The target was an ArsR family transcriptional regulator from the TACK group of archaea, and the binder an antibody Fv. A structure prediction model supplied every structure and verdict here; nothing was measured at the bench.

Target sequence: MSGDAVGETKVKILKALADPTRLQILEHLKDGERCVCELIPAVGKAQSTTSKHLDILYDAGIVDRRVEGRRTLYRVKNPKVFEVLKLIESIALEELMRVARALEEMKKLTEQATTS

Starting design: VH: EVQLQESGPSLVKPSQTLSLTCSVTGDPVDIGFQSWIRKFPGNKLEYMGYIPSSGSGIYHPSLKSRISITRDTSKNQYYLQLNSVTTEDTATYYCARRMLKYWGQGTSVTVSS VL: DIVLTQSPATLSVTPGDSVSLSCRASQSVDAALHWYQQKSHESPRLLIKYADSLLSGIPSRFSGSGSGTDFTLSINSVETEDFGMYFCQQSIQTLYTFGGGTKLEIK

The two are predicted to dock like this:
């Protein structure tokens, strides 16, 4: 197995996660398997758009699917993806808190400038 | 072997706040949706709302002004708080998870003077 | 809100009878309709997911059908353990709703 295959797969996974709709889909799959019929209204997109997002997640190995009767059910394949997303969320929160502190400091400096 | 158990008071006076705890074993509470459901006298079920992984509760519109669902991941518990209760809030309260596959045993709450 | 109307409200039968319980939705829920049984002093128990998918461990005498707005739970040859309340629930919206229930009781 070449090192290029692992690198390509890593990039494919990261690209698949880099979308608000696909993150929203994953939130709805945290409870377990869901029917496509539930995912479409949950993300508020057209059926064809939702199917494209699901295909991207499937092709990246993030979700699996199975057919049951006339419905397709999706589930998260490896729940480690949620550990990754939790770490990304933590990084995002730290950056937002840094920005909030910087804005508060700017407000303080603006108030000092206006009192003279 | 996911297990859920409700705990809290069985009697609450009108205008008070009802506070219930759901203790979860076998599964983390910060994964998926953690739900509260109640069953009124007369066997009517109401889905009260849920807390998703993001931590911001989503509530039935009729309850939105009085309800709060929160969680504590360190204790693996989640909570229902219902403010300003009336006798119409008398019900059996259930916590449920995994798209309502797993339910607690239910706790009966009476709102009475 | 999606209203689920169950009928009949009460169904009185003798063990061995076959029965059908109806759930009608106020708007389409596609296949996102689920059935629960609740016996006295117990929690609701999921029987059928997605209109017709029987959960593991549920007796094969239970079956479901329907799509869109009209759904049926069927019990072939009712046994004494089947008496209790039956509820339908939609999951097409994340704020779920339940039907009013059908009580299955011994004649």

Numbering runs sequentially along each chain, without an antibody numbering scheme. The heavy chain faced the target's helix-and-loop stretch from H28 to R34. The light chain faced target C35, C37, E38 and P41, along with the strands and loop spanning E68 to L73. Each variant was built on the reference, the best design so far.

## Variant 1

Heavy S54R + heavy M99F + light Y50F + light T94D was predicted to impair binding severely. No reliable complex emerged. In the reference, light Y50 of CDR-L2 lay against target C35, E38, R71 and L73, hydrogen bonding to E38 and the C35 backbone. Phenylalanine lacks its hydroxyl, a plausible cost, although the other mutations may have contributed.

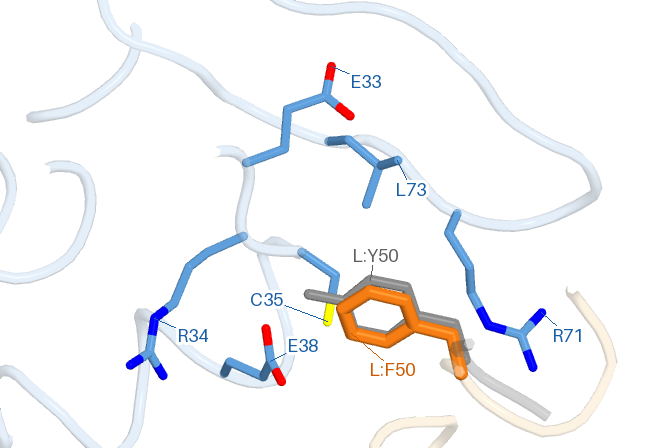
Light Y50F near target C35, E38, R71 and L73, with the old side chain gray, the new one orange and target residues blue. Throughout, dashed lines are the polar contacts of just the one model drawn; only those that persist from model to model count as bonds in the text.

## Variant 2

With light Y50R alone, predicted affinity fell sharply. The model could not place the antibody with confidence. Arginine might have paired with target E38, but it probably replaced the ring's packing poorly and brought positive charge close to target R71.

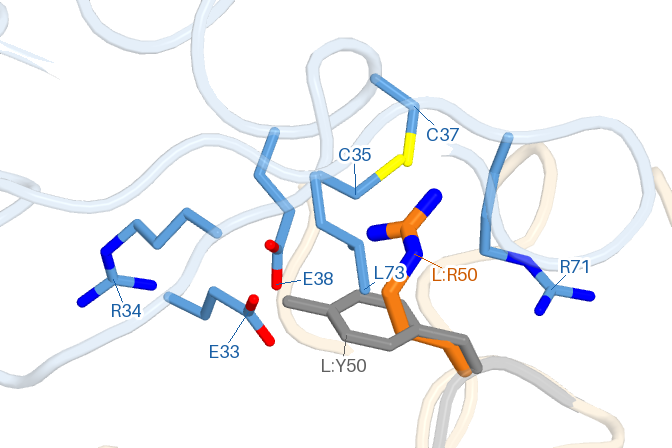
Light Y50R, laid onto the earlier pose, near target C35, E38 and R71.

## Variant 3

Light A32H came out far behind in the prediction. The alanine, in CDR-L1, had rested against target E38, and histidine gave no dependable pose. Its ring may have crowded a glutamate already hydrogen bonded by light Y50 and S91.

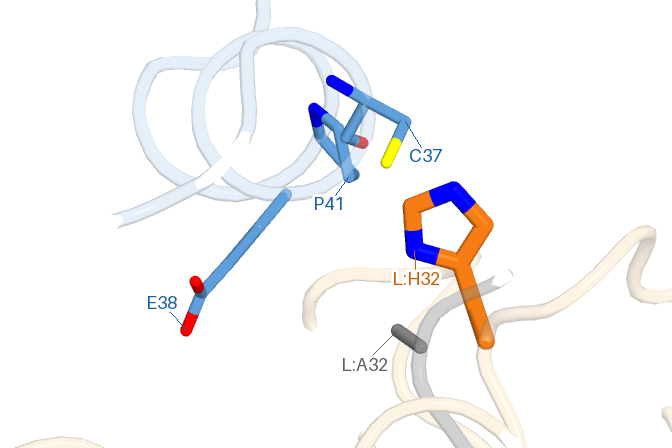
Light A32H beside target C37, E38 and P41.

## Variant 4

Heavy S53E + light D30I + light A31F + light Y50N was expected to be a much weaker binder. Its placement was uncertain. Heavy S53 had hydrogen bonded to target K30, light D30 had touched target C37, and light A31 had made little contact. Losing the tyrosine ring was one possible cause among several.

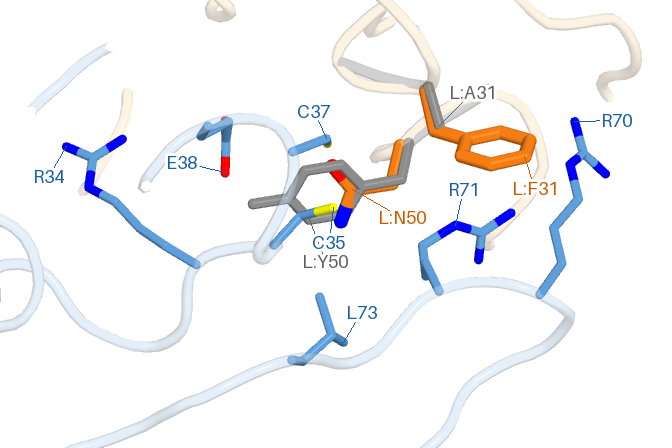
Light Y50N and A31F, laid onto the earlier pose, near target C35, C37, E38 and R71.

## Variant 5

For heavy S53W + heavy S54D + heavy M99L + light Y50W, the modelled interaction became far weaker. No convincing arrangement was found. Tryptophan is aromatic, but bulkier than tyrosine and without its hydroxyl. The contacts of heavy S53 with target K30 and of heavy M99 with the target's D31–R34 loop were also at stake, so the blame could not be assigned.

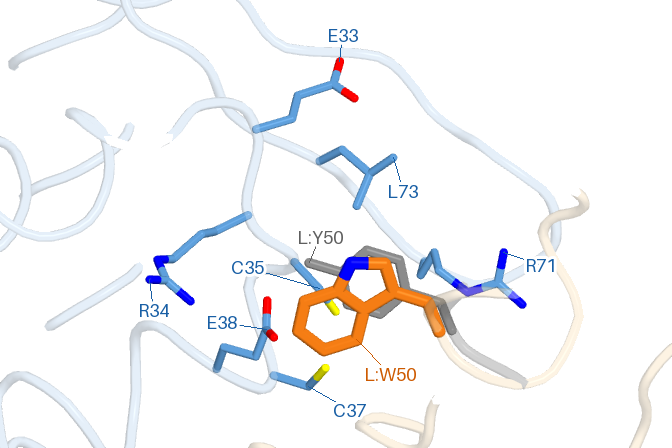
Light Y50W, laid onto the earlier pose, near target C35, E38, R71 and L73.

## Variant 6

Heavy F33I + heavy S53A + heavy M99E + light D30I lowered predicted affinity greatly. Even with light Y50 intact, the pose was unresolved. The mutations removed a ring from target H28 and a hydroxyl from target K30, and may have set a repelling glutamate beside target D31.

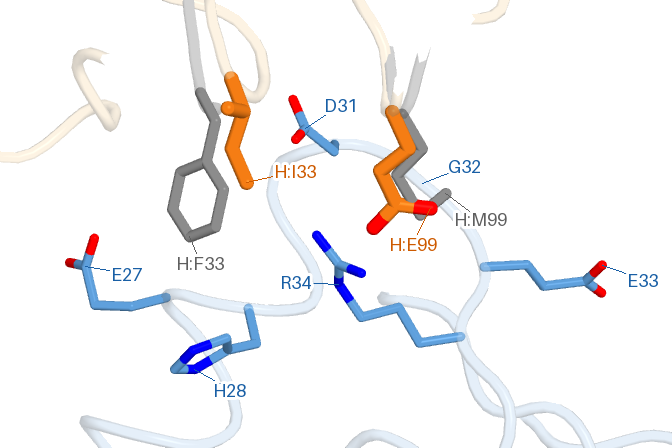
Heavy M99E and F33I, laid onto the earlier pose, near target H28, D31 and R34.

## Variant 7

Heavy F33H + light Y50Q came out behind in the prediction. The glutamine still hydrogen bonded to target E38 and touched C35 and R71, but lost the bond to the C35 backbone and the packing on E38 and L73. The histidine gave up packing on target H28. Both positions thus seemed to cover the target less well.

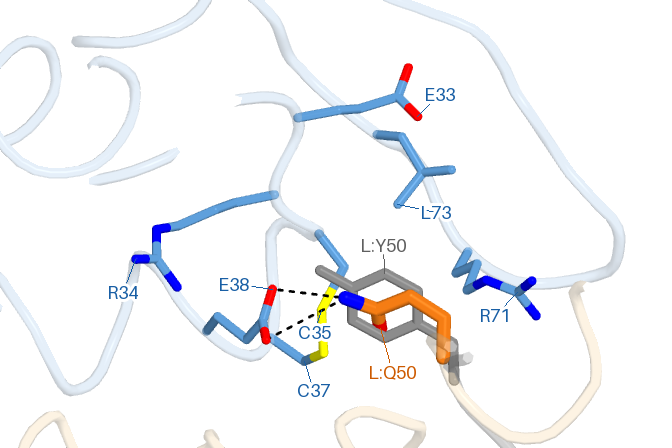
Light Y50Q among target C35, E38, R71 and L73.

## Variant 8

Light A31D was predicted to improve binding and became the reference. Alanine had only grazed target C37 and R71, whereas aspartate formed salt bridges with target R70 and R71 and packed against R71. Light S67 also gained a hydrogen bond to target R70. Matching the arginines' charge apparently outweighed the loss of light S53's bond to target R71.

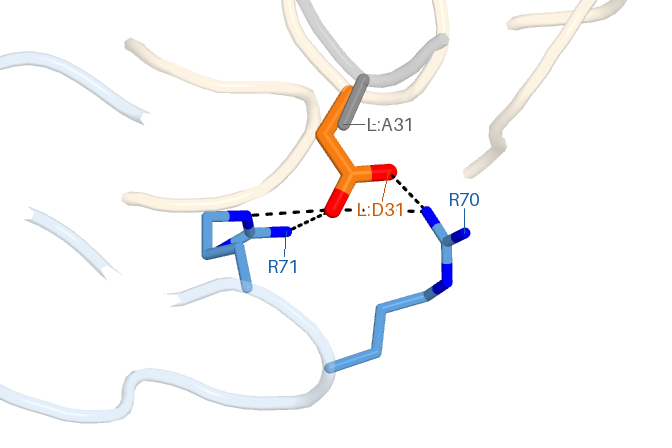
Light A31D beside target R70 and R71.

## Variant 9

With heavy G32P + heavy F33N, predicted affinity rose, and both CDR-H1 mutations were carried forward. Asparagine gave up target H28 but added a hydrogen bond and packing to target D31, while heavy R98 stopped packing there. Proline, like glycine, hardly touched the target, though it may have stiffened the loop. Neither mutation was tested alone.

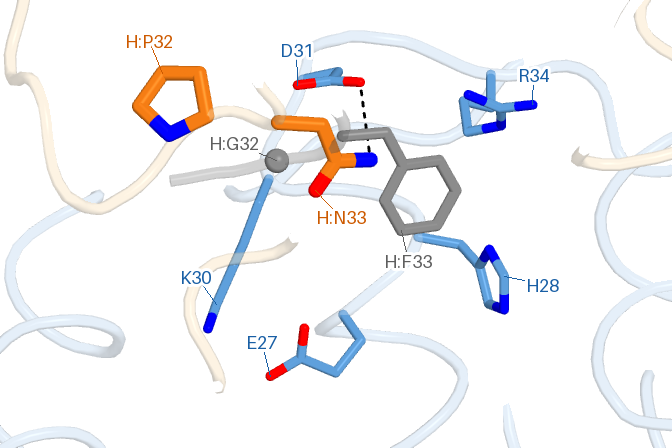
Heavy F33N and G32P near target H28, K30 and D31.

## Variant 10

Heavy S54G + light I92T was expected to be a weaker binder. Isoleucine in CDR-L3 had packed against target C37 and P41, which the smaller, polar threonine merely brushed. Heavy position 54 was marginal before and after, so lost hydrophobic contact was the likelier explanation.

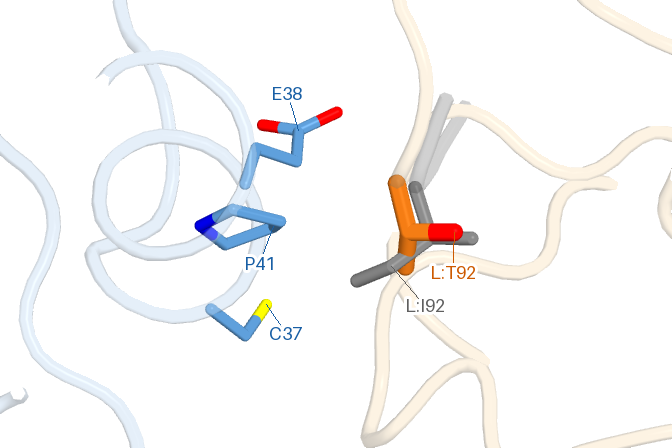
Light I92T near target C37, E38 and P41.

## Variant 11

Heavy D30T + heavy M99V + light D52H + light S53V weakened the modelled interaction drastically. No trustworthy pose remained. The mutations removed the side chains that salt bridged to target K86 (heavy D30) and R71 (light D52) and hydrogen bonded to target E68 (light S53). They also shortened heavy residue 99. Any of these could have mattered.

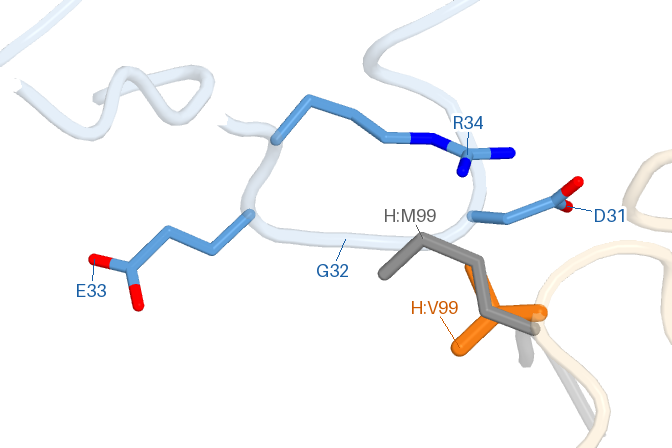
Heavy M99V beside target D31, G32, E33 and R34.

## Variant 12

Light S53M + light I92W was predicted to impair binding greatly. Methionine traded a hydrogen bond to target E68 for packing on E68, R71 and L73, and tryptophan kept contact with target C37 and P41. However, light A32 came off target E38, and light Y50 lost its backbone bond to target R71. The added bulk may have displaced these neighbours, though the contacts hardly explained so large a drop.

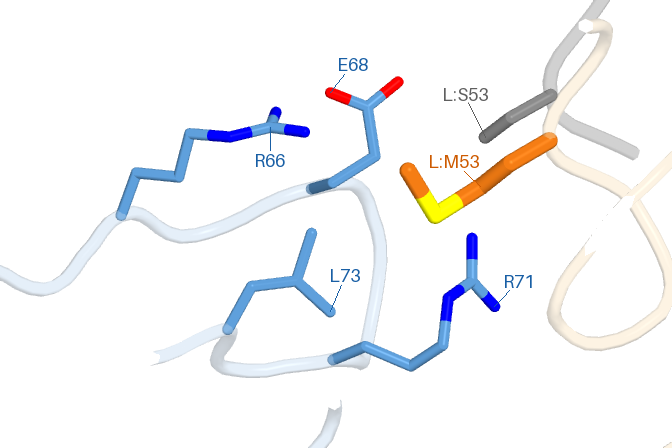
Light S53M near target E68, R71 and L73.

## Variant 13

For light D31Q + light A32V, predicted affinity fell. Neutral glutamine offered a hydrogen bond to target R71 in place of the salt bridges, and light D30 lost its own bridge to target R70. Valine packed on target C37 and E38, while light I92 left C37. The result again suggested that the arginines favored an acidic partner.

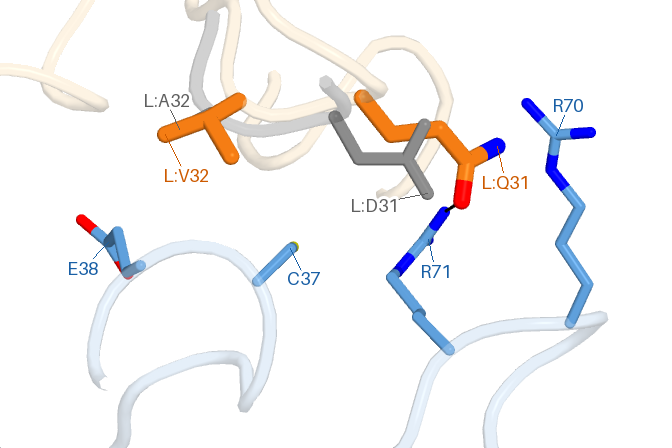
Light D31Q and A32V near target C37, E38, R70 and R71.

## Variant 14

Heavy N33D + light Y50S fell far behind in the prediction. The model settled on no clear complex. Aspartate put a negative charge where asparagine had bonded to target D31, also an acid, and serine removed the central ring. Either could have been damaging.

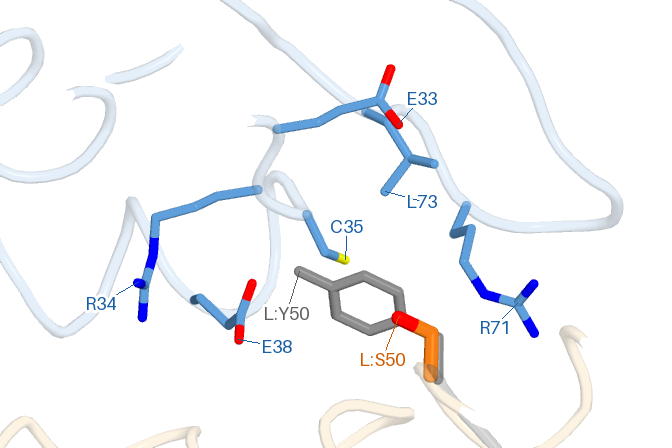
Light Y50S, laid onto the earlier pose, near target C35, E38, R71 and L73.

## Variant 15

Light Y50S by itself was also expected to be a far weaker binder. The pose was again uncertain, so this mutation sufficed without heavy N33D. Serine has a hydroxyl but is probably too short to reach tyrosine's partners or fill the space between target C35 and L73.

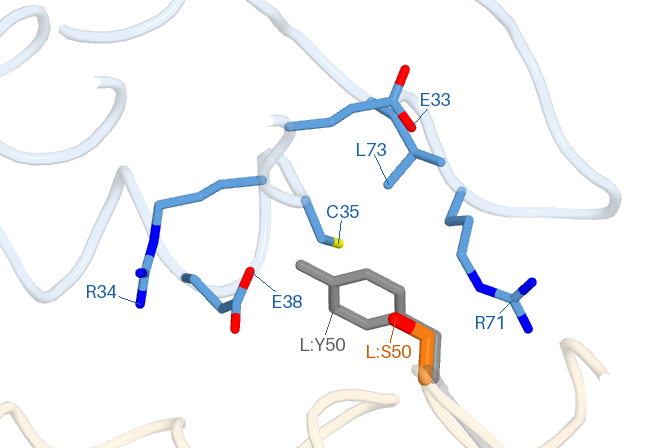
Light Y50S, overlaid on the earlier pose, beside target C35, E38 and L73.

## Variant 16

With heavy N33W + heavy M99Q + light D30Q + light I92F, the modelled interaction grew stronger, and this became the reference. Tryptophan gave up asparagine's bonds to target D31, but packed across target E27, H28 and D31 and bonded to the E27 backbone. In CDR-H3, glutamine hydrogen bonded to target D31 and the E33 backbone, where methionine had only packed.

Light Q30 stayed on target C37 but lost the salt bridge to R70, which light D52 picked up. Light F92 packed on target P41, leaving C37. The new heavy-chain contacts plausibly helped, but no single mutation could be credited.

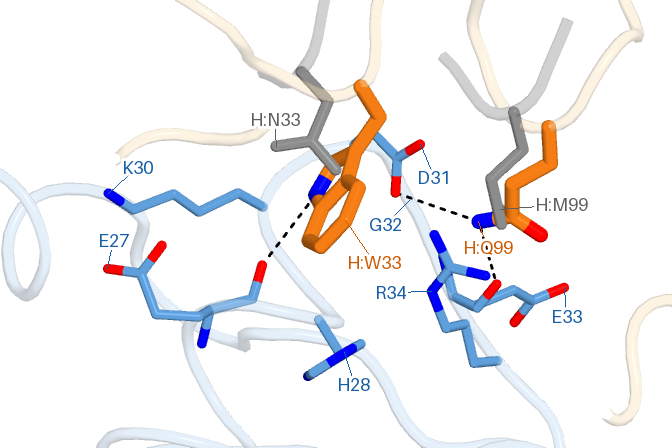
Heavy M99Q and N33W near target E27, H28, D31, E33 and R34.

## Variant 17

On the new reference, light Y50S sent predicted affinity steeply down. Once more there was no credible pose. The remodelled interface evidently still relied on the tyrosine's packing and hydrogen bonds around target C35 and E38.

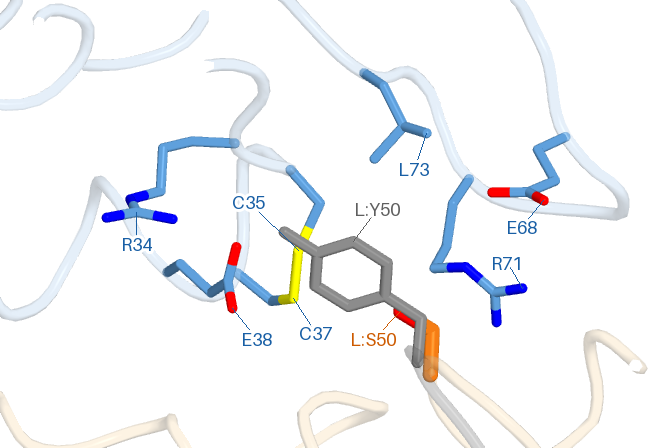
Light Y50S near target C35, E38, R71 and L73.

## Variant 18

Heavy I31D + heavy R98T + light D31G + light F92L made the modelled interaction much weaker. Glycine lost the salt bridges to target R70 and R71, and light D52 and G66 also released R70. Threonine scarcely reached target D31, whose backbone heavy R98 had bonded. Heavy residue 31 shifted from target D31 to K30, and light residue 92 from target P41 to C37. Polar contacts on both chains had gone, probably compounding the loss.

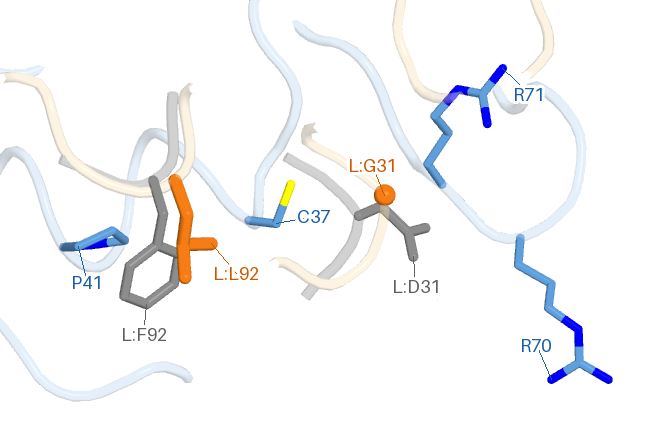
Light F92L and D31G near target C37, P41, R70 and R71.

## What the target favored

Variant 16 was the best design, with a confidently modelled interface and far higher predicted affinity than the start. It carried heavy G32P + F33W + M99Q and light D30Q + A31D + I92F.

Final design: VH: EVQLQESGPSLVKPSQTLSLTCSVTGDPVDIPWQSWIRKFPGNKLEYMGYIPSSGSGIYHPSLKSRISITRDTSKNQYYLQLNSVTTEDTATYYCARRQLKYWGQGTSVTVSS VL: DIVLTQSPATLSVTPGDSVSLSCRASQSVQDALHWYQQKSHESPRLLIKYADSLLSGIPSRFSGSGSGTDFTLSINSVETEDFGMYFCQQSFQTLYTFGGGTKLEIK

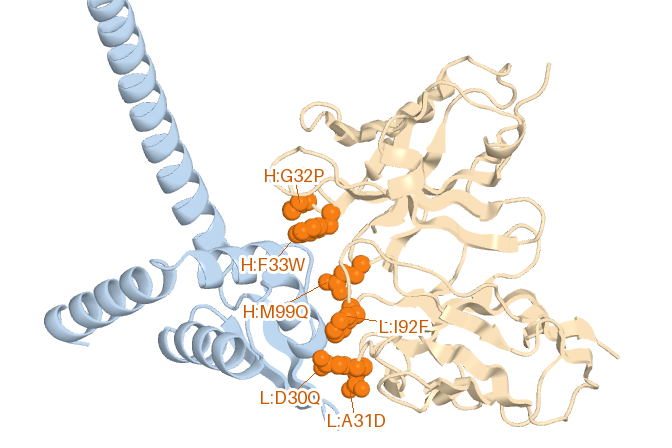
The final complex, with the target pale blue, the binder pale orange and side chains that differ from the start as orange spheres.

The predictions most clearly favored tyrosine at light 50, packing and hydrogen bonding around target C35 and E38, and aspartate at light 31, facing target R70 and R71 alongside light D52. They also favored a small residue at light 32.

Evidence from combined mutations was less direct. It supported a hydrophobic residue such as phenylalanine or isoleucine at light 92, over target P41, and serine at light 53, by target E68. On the heavy chain, it supported proline at 32, tryptophan at 33 against target E27 and H28, and arginine at 98 and glutamine at 99 bonding to the target's D31 loop.

The modelled results argued against replacing light Y50, crowding target E38 or removing the acids facing the arginines and, more tentatively, against placing negative charge beside target D31.